Wiki page: a nanobody against the acetyltransferase Pat from Roseovarius

The starting design is a 121-residue nanobody (VHH) that sits on one face of the acetyltransferase Pat from Roseovarius, gripping it mainly with CDR3 and helped by CDR1 and CDR2. The target sequence shown may be one domain of the protein. No measured affinities support anything on this page: the structures and the outcomes are all computed. Numbering simply runs along each chain as shown, not by an antibody scheme.

Target sequence: MRPDRSAIFGKNKTGPLPIAEKSARMRKQRQVDATSLMAFFSELSEQTLFSRFMIALPTVPPSIFERLCDVDGNRHVGIVALDSNGNLIAEARYIRDQDSETSAEFALSIAEGWRGIGLATSMMKEIETEAQKNGIETLWADVLAENASMLALARKLGYQISRNPHDPCCKLLRKRLSSVQEMKEAA
Starting nanobody sequence: QVQLVESGGGLVQAGGSLRLSCAASGFTSRVWRMEWYRQAPGKEREGVASILRDGHGTRYADSVKGRFTISRDNAKNTVYLQMNSLKPEDTAVYYCNVELKFGIFVLGDYWGQGTQVTVSA

The two are predicted to dock like this:
Amino acid sequence: MRPDRSAIFGKNKTGPLPIAEKSARMRKQRQVDATSLMAFFSELSEQTLFSRFMIALPTVPPSIFERLCDVDGNRHVGIVALDSNGNLIAEARYIRDQDSETSAEFALSIAEGWRGIGLATSMMKEIETEAQKNGIETLWADVLAENASMLALARKLGYQISRNPHDPCCKLLRKRLSSVQEMKEAA
Amino acid sequence: QVQLVESGGGLVQAGGSLRLSCAASGFTSRVWRMEWYRQAPGKEREGVASILRDGHGTRYADSVKGRFTISRDNAKNTVYLQMNSLKPEDTAVYYCNVELKFGIFVLGDYWGQGTQVTVSA
Repeated sequence: MRPDRSAIFGKNKTGPLPIAEKSARMRKQRQVDATSLMAFFSELSEQTLFSRFMIALPTVPPSIFERLCDVDGNRHVGIVALDSNGNLIAEARYIRDQDSETSAEFALSIAEGWRGIGLATSMMKEIETEAQKNGIETLWADVLAENASMLALARKLGYQISRNPHDPCCKLLRKRLSSVQEMKEAA
Repeated sequence: QVQLVESGGGLVQAGGSLRLSCAASGFTSRVWRMEWYRQAPGKEREGVASILRDGHGTRYADSVKGRFTISRDNAKNTVYLQMNSLKPEDTAVYYCNVELKFGIFVLGDYWGQGTQVTVSA
């Protein structure tokens, strides 16, 4: 079944004017994406920002924004998704752990109007591929226990979910990635 | 400005107990890792105990296992070190260290000024 294209061409005659076909293009984040990233985060709800950063703030501080833009293709890799007008509508990233060369923490944000179309799955698969290319064997995340959509995504993608006995507000997501050699053998 | 305030040091006889505290303030980020270190005169600073926010990382130096207990109060951003069955070799300046995170970004770590613990024979 095709996802969105056929729904746009004349399917919704009785509603408001049709919204343009929802399609998204993914690519690696570049350092020059700073303005687009700033615009993306400025339009997220406070609830979405809290789920992403686990701190109740109305906006992303400038010093944190500088870190978001400081991608190097190895220790810090970002993937962005763009709509047909070139606007950023999602971001995913990993940062290699300070204490391990083979472990990295990941994060993901999707604009509220762009959820439910498989974009999160596609972006996480791309992040996993980039992590594998860079020698990362384990991806992990610390998420709110109430973040049902992220927990569902994690289960779908094969992450193990564990409790935090000292912080019941949070769950730990963890996945071991196949090596490049293992990927070749499975193909 | 990030501030760490250690307290609870002092003079105690061998076999006694002390409870150290370190309160962290001056930031909006999360305190991720909280640790205690100590440095005796003429010796290198050594790790004593460590605790992570996620509840899976409580660690102790072998020399203090079973006698010291690290704990934290996330609402107060405060770490504690309960020191029992103190020995003269526990005499040192005790330092707290905290690591801050914002989302997945480690911002850095910060040191307190230290508090003196002296255990008399």

In the modelled complex, CDR3 of the nanobody lies on a largely nonpolar surface. Its Phe102 rests among target residues Phe53, Ile55, Leu57, Pro61 and Ile64, while Phe105 covers Ile64, Arg67, Leu68, His76 and Ile95. Ile104 sits against Arg93, Ile95, Glu105, Phe106 and Ala107. Gly103 pairs backbone to backbone with Phe53, and Val106 reaches Arg67 through its backbone while its side chain meets Gln98. Around this core are charged pairs: binder Lys101 with target Glu105, Arg30 with Asp142, Arg33 with Asp99, and Arg53 with Asp167. Arg30 also touches Met54, and Trp32 lies on Trp140. The starting design is the first parent sequence, and a candidate replaces it only if the calculation ranks that candidate higher.

1. Candidate 1 carries one CDR3 edit, I104V. Predicted affinity decreases by a large margin, and the parent sequence stays. In the parent, Ile104 fills a space between Ile95, Ala107 and the neighboring target side chains. Val104 has no dependable placement in the model, so its contacts are unknown rather than shown to be absent. Valine is also nonpolar but slightly smaller, so the likely problem is lost bulk.

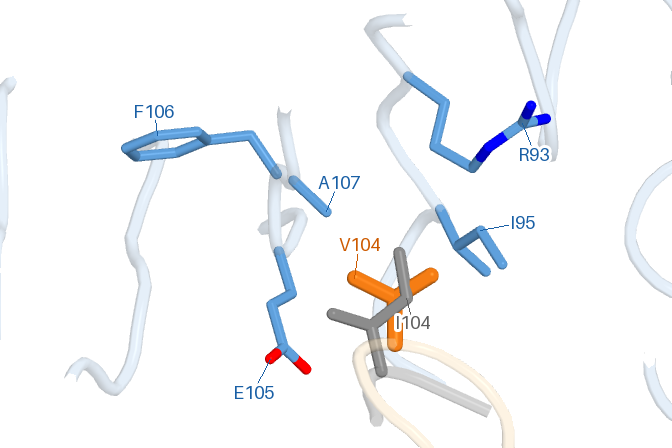
Close-up of I104V, with the old side chain gray, the new one orange and target residues Arg93, Ile95, Glu105, Phe106 and Ala107 blue. Here and below, any dashes link polar atoms that lie close in one sampled model; only those that persist from model to model count as bonds in the text.

2. Candidate 2 makes the CDR2 edit R53K. Computed binding is essentially unchanged, so the parent sequence is kept. Arg53 pairs with target Asp167; Lys53 keeps that pair and adds one with Asp142, while Ile104 elsewhere loses its contact with Phe106. Both side chains are positively charged, which probably explains why the acidic target residues accept either.

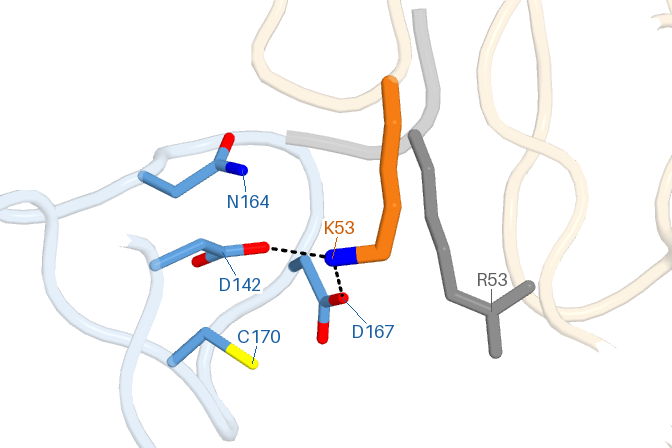
Close-up of R53K, with target residues Asp142, Asn164, Asp167 and Cys170.

3. Candidate 3 combines R30P in CDR1 with L107E in CDR3. The pair is strongly disfavored by the calculation, and the parent sequence remains. Arg30 touches Met54 and pairs with Asp142 of the target, whereas Leu107 only grazes Ile64 and Arg67. Neither new residue is placed reliably. Proline cannot replace arginine's positive charge opposite Asp142, a plausible part of the loss, but the two edits are not separated here.

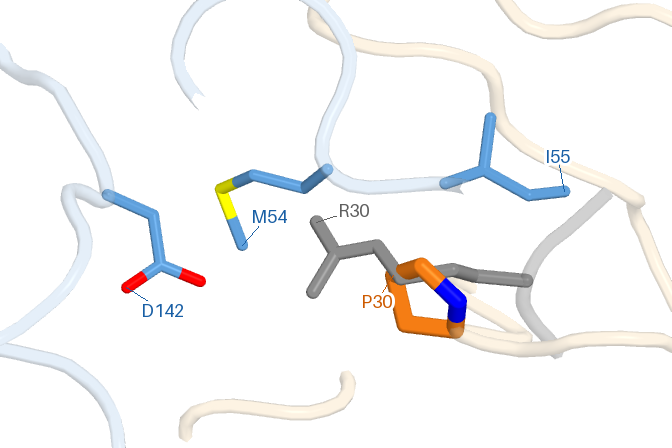
Close-up of R30P, with target residues Met54, Ile55 and Asp142.

4. Candidate 4 joins R30H in CDR1 to F102K in CDR3. Together they are predicted to diminish binding greatly, so the parent sequence does not change. Arg30 has the contacts described above, and Phe102 is buried in the cluster of Phe53, Ile55, Leu57, Pro61 and Ile64. The model gives no trustworthy position for His30 or Lys102. A charged lysine is a poor match for that nonpolar cluster, which may account for much of the drop, though the share due to His30 is unknown.

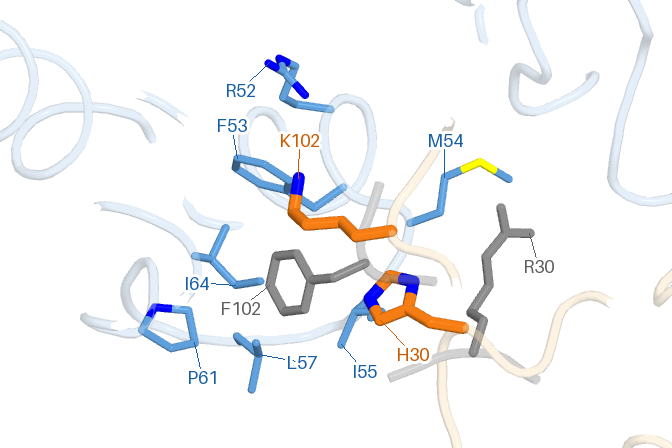
Close-up of F102K and R30H, laid onto the earlier design's pose, with target residues including Phe53, Met54, Ile55, Leu57, Pro61 and Ile64.

5. Candidate 5 has two CDR3 edits, I104Y and V106D. Computed binding goes down sharply; the parent sequence carries on. Ile104 packs beside Ile95 and Ala107, and Val106 lies on Gln98 while its backbone bonds to Arg67. Where Tyr104 and Asp106 would settle is unclear. Tyrosine is larger and more polar than isoleucine, so it may not suit the same space, but the effect of V106D cannot be told apart from it.

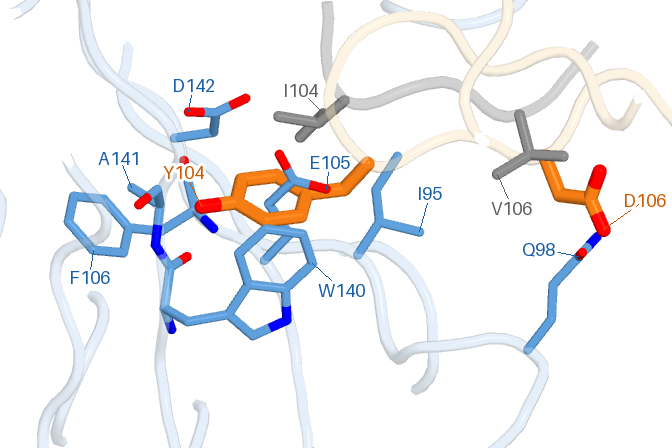
Close-up of I104Y and V106D, laid onto the earlier design's pose, with target residues including Ile95, Gln98, Glu105, Phe106 and Trp140.

6. Candidate 6 brings K101I and L107S, both in CDR3. Predicted affinity falls far below that of the parent sequence, which is retained. Lys101 forms a charged pair with target Glu105, and Leu107 makes only light contact with Ile64 and Arg67. Neither replacement has a clear pose. Isoleucine has no charge to offer Glu105, a probable cost, yet Ser107 may contribute as well.

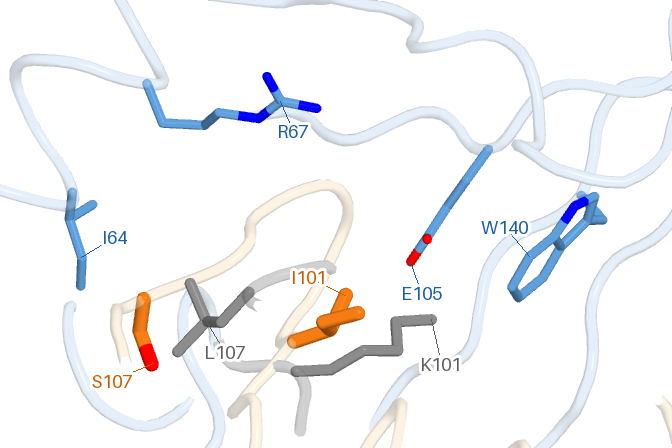
Close-up of K101I and L107S, with target residues Ile64, Arg67, Glu105 and Trp140.

7. Candidate 7 pairs F102L with I104D in CDR3. The calculation ranks it far lower, leaving the parent sequence in place. Phe102 and Ile104 are two of the loop's main nonpolar contacts, and the positions of Leu102 and Asp104 are both uncertain. Aspartate would put a negative charge where isoleucine sits near target Glu105, so repulsion is a reasonable suspicion. What F102L does by itself is not shown.

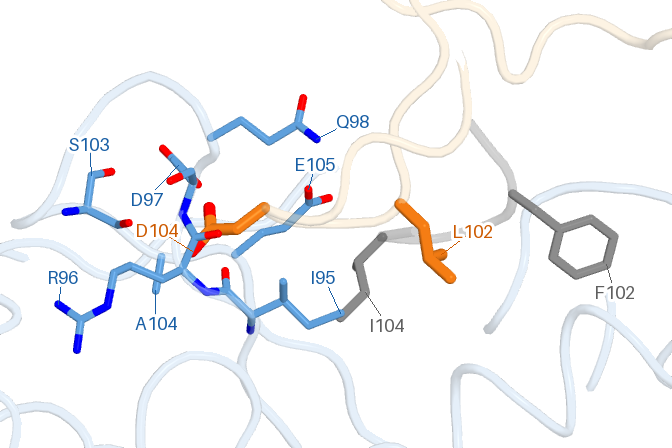
Close-up of I104D and F102L, laid onto the earlier design's pose, with target residues including Ile95, Asp97, Gln98 and Glu105.

8. Candidate 8 keeps to the same two positions with F102L and I104V. It too is predicted to diminish binding by a wide margin, and the parent sequence stands. Both edits retain nonpolar side chains but reduce their size, and neither new residue is modelled with confidence. I104V alone, in candidate 1, already brings a large drop, so this result does not reveal whether Leu102 adds to the harm.

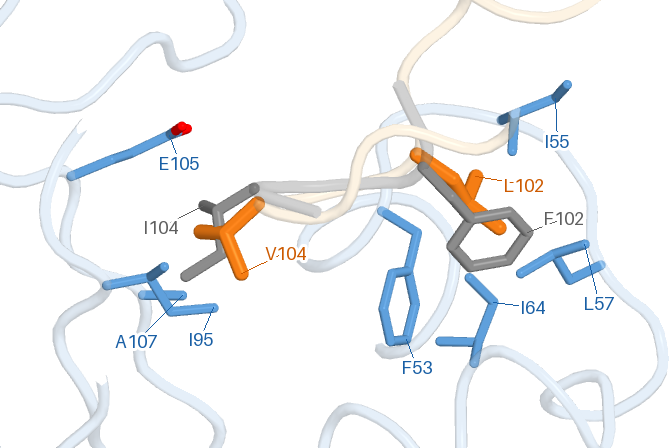
Close-up of F102L and I104V, with target residues including Phe53, Ile55, Leu57, Ile64, Ile95 and Ala107.

9. Candidate 9 tests S29T in CDR1. Predicted affinity increases, and this candidate becomes the new parent sequence. Ser29 just brushes target Ile55, while Thr29 packs against it properly. The extra methyl group of threonine likely gives Ile55 a better nonpolar partner.

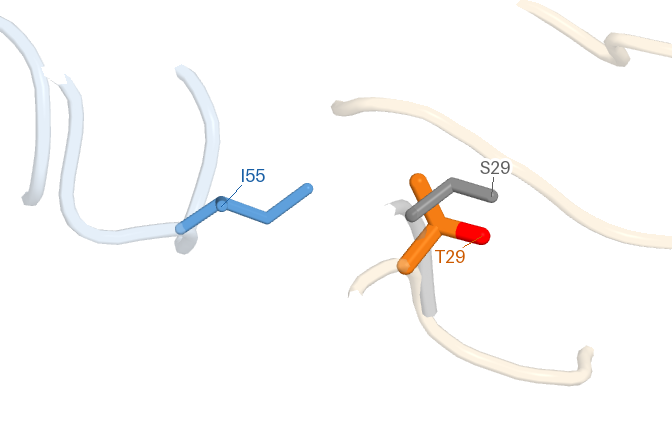
Close-up of S29T, with target residue Ile55.

10. Candidate 10, built on the parent with Thr29, makes the CDR3 edit F105V. It is disfavored by the calculation, clearly though not drastically, and the parent sequence holds. Phe105 spans Ile64, Arg67, Leu68, His76 and Ile95; Val105 keeps only Arg67 and Leu68. Leu107 of the binder picks up Ile64, which does not make up the difference. Valine is nonpolar but probably too small to cover this surface.

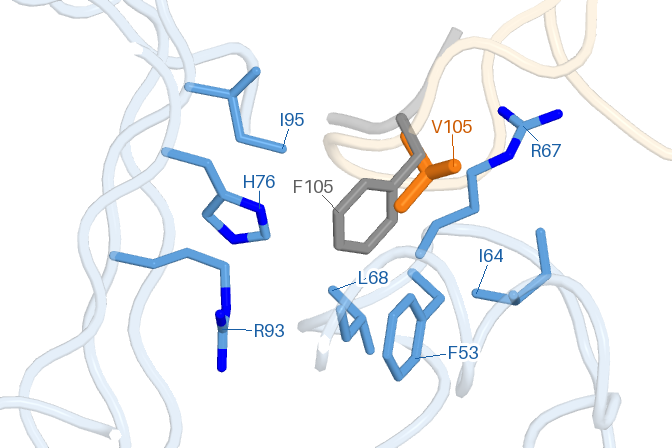
Close-up of F105V, with target residues including Ile64, Arg67, Leu68, His76 and Ile95.

11. Candidate 11 couples R30V in CDR1 with F105Y in CDR3. Computed binding drops heavily, and the parent sequence is unchanged. In this parent, Arg30 pairs with both Asp142 and Asp167 as well as touching Met54. Val30 and Tyr105 have no firm placement. Valine gives up the positive charge facing two acids, which probably hurts; whether tyrosine's added hydroxyl also matters is left open.

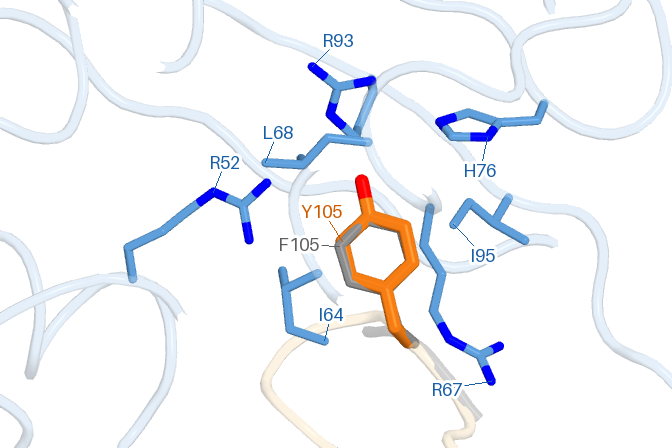
Close-up of F105Y, with target residues including Ile64, Arg67, Leu68, His76 and Ile95.

12. Candidate 12 makes the CDR2 edit D54Q. The prediction hardly moves, so the parent sequence continues. Asp54 lightly touches Asn164, His166, Leu172 and Arg174 of the target. With Gln54, the backbone at this position bonds to Asn164. That new bond does not come from the glutamine side chain, and the contacts do not explain why it brings no computed gain.

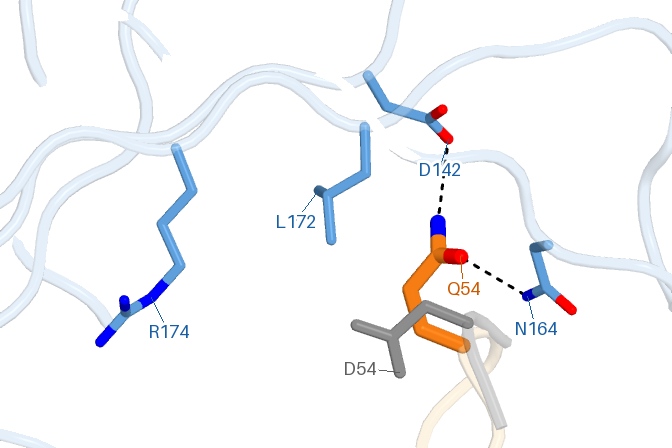
Close-up of D54Q, with target residues Asp142, Asn164, Leu172 and Arg174.

13. Candidate 13 returns to CDR3 with F105N. The edit is predicted to weaken binding severely, and the parent sequence is kept. The broad contact made by Phe105 has no reliable counterpart for Asn105. Asparagine is small and polar, so it is likely a poor partner for Ile64, Leu68 and Ile95.

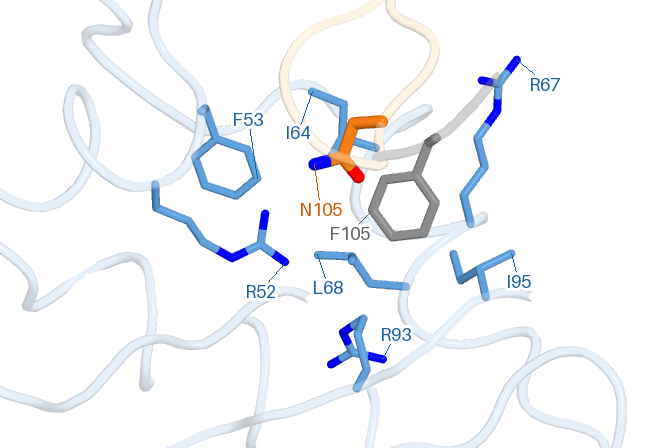
Close-up of F105N, with target residues including Ile64, Arg67, Leu68, Arg93 and Ile95.

14. Candidate 14 tries F105H at the same position. Again the calculation puts it far below the parent sequence, which remains. His105 has no settled pose against the surface that Phe105 covers. Histidine keeps an aromatic ring, but a smaller and more polar one, which suggests that aromaticity alone is not enough here.

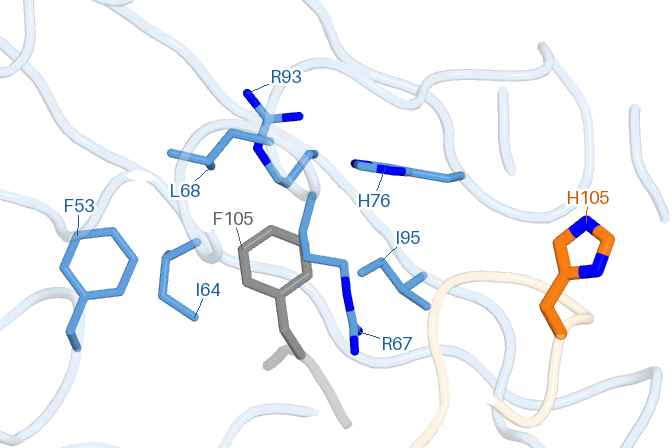
Close-up of F105H, laid onto the earlier design's pose, with target residues including Ile64, Arg67, Leu68, His76 and Ile95.

15. Candidate 15 places I51T and L52R side by side in CDR2. Together they are predicted to boost binding by a large margin, and this candidate becomes the parent sequence. Neither Ile51 nor Leu52 has a steady target contact. Afterwards, Thr51 lightly touches His166 and Arg52 pairs with Asp99, the acid that Arg33 also engages. Nearby, binder Asp54 now packs on Leu172, and Asn74 hydrogen-bonds to Asp167. Added positive charge near Asp99 is a likely source of the gain, but the two edits are not tested apart.

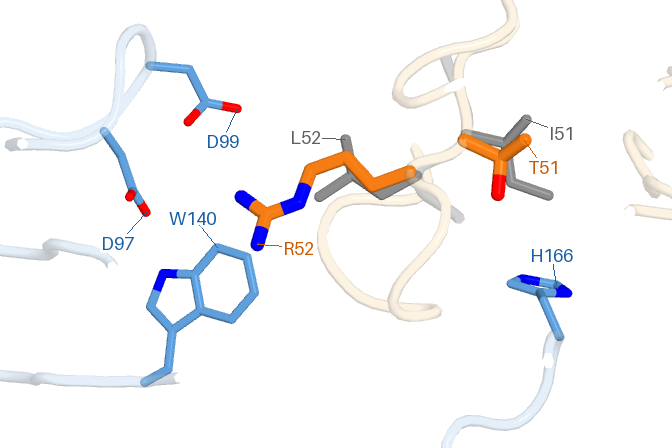
Close-up of L52R and I51T, with target residues Asp97, Asp99, Trp140 and His166.

The best design overall is candidate 15, which carries S29T, I51T and L52R. It is predicted to bind far better than the starting design, with moderate confidence in its modelled interface.

Best nanobody sequence: QVQLVESGGGLVQAGGSLRLSCAASGFTTRVWRMEWYRQAPGKEREGVASTRRDGHGTRYADSVKGRFTISRDNAKNTVYLQMNSLKPEDTAVYYCNVELKFGIFVLGDYWGQGTQVTVSA

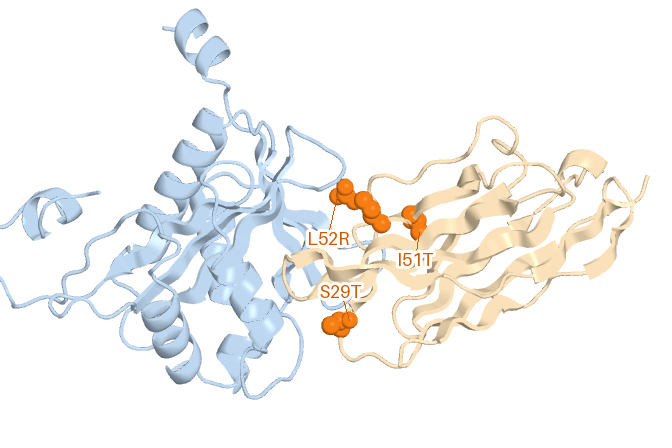
The whole final complex, with the target pale blue, the binder pale orange and the side chains that differ from the start shown as orange spheres.

What this target wants from a binder

The predictions favor a nonpolar CDR3 core framed by positive charge. Position 105 needs a large nonpolar side chain: phenylalanine outranks valine, asparagine and histidine in single edits, while tyrosine is tested only alongside R30V. Position 104 favors isoleucine, since even valine costs a great deal; tyrosine and aspartate also fare badly, but in company. Phenylalanine at 102 suits its nonpolar cluster, although its replacements are never tested alone.

Around that core, the target's acids call for basic partners. Arginine or lysine serves equally well at 53, and arginine at 52 comes with a large predicted gain shared with Thr51. Arg30 and Lys101 appear worth keeping, with the caution that every edit there comes with another. Arg33, Trp32 and Gly103 make contacts but are never varied, so their importance is untested. At 29, threonine is favored over serine for its contact with Ile55, and position 54 tolerates either aspartate or glutamine. The features to avoid are polar or undersized side chains at 105, any trimming of Ile104 and, more tentatively, the loss of positive charge opposite Glu105, Asp142 and Asp167.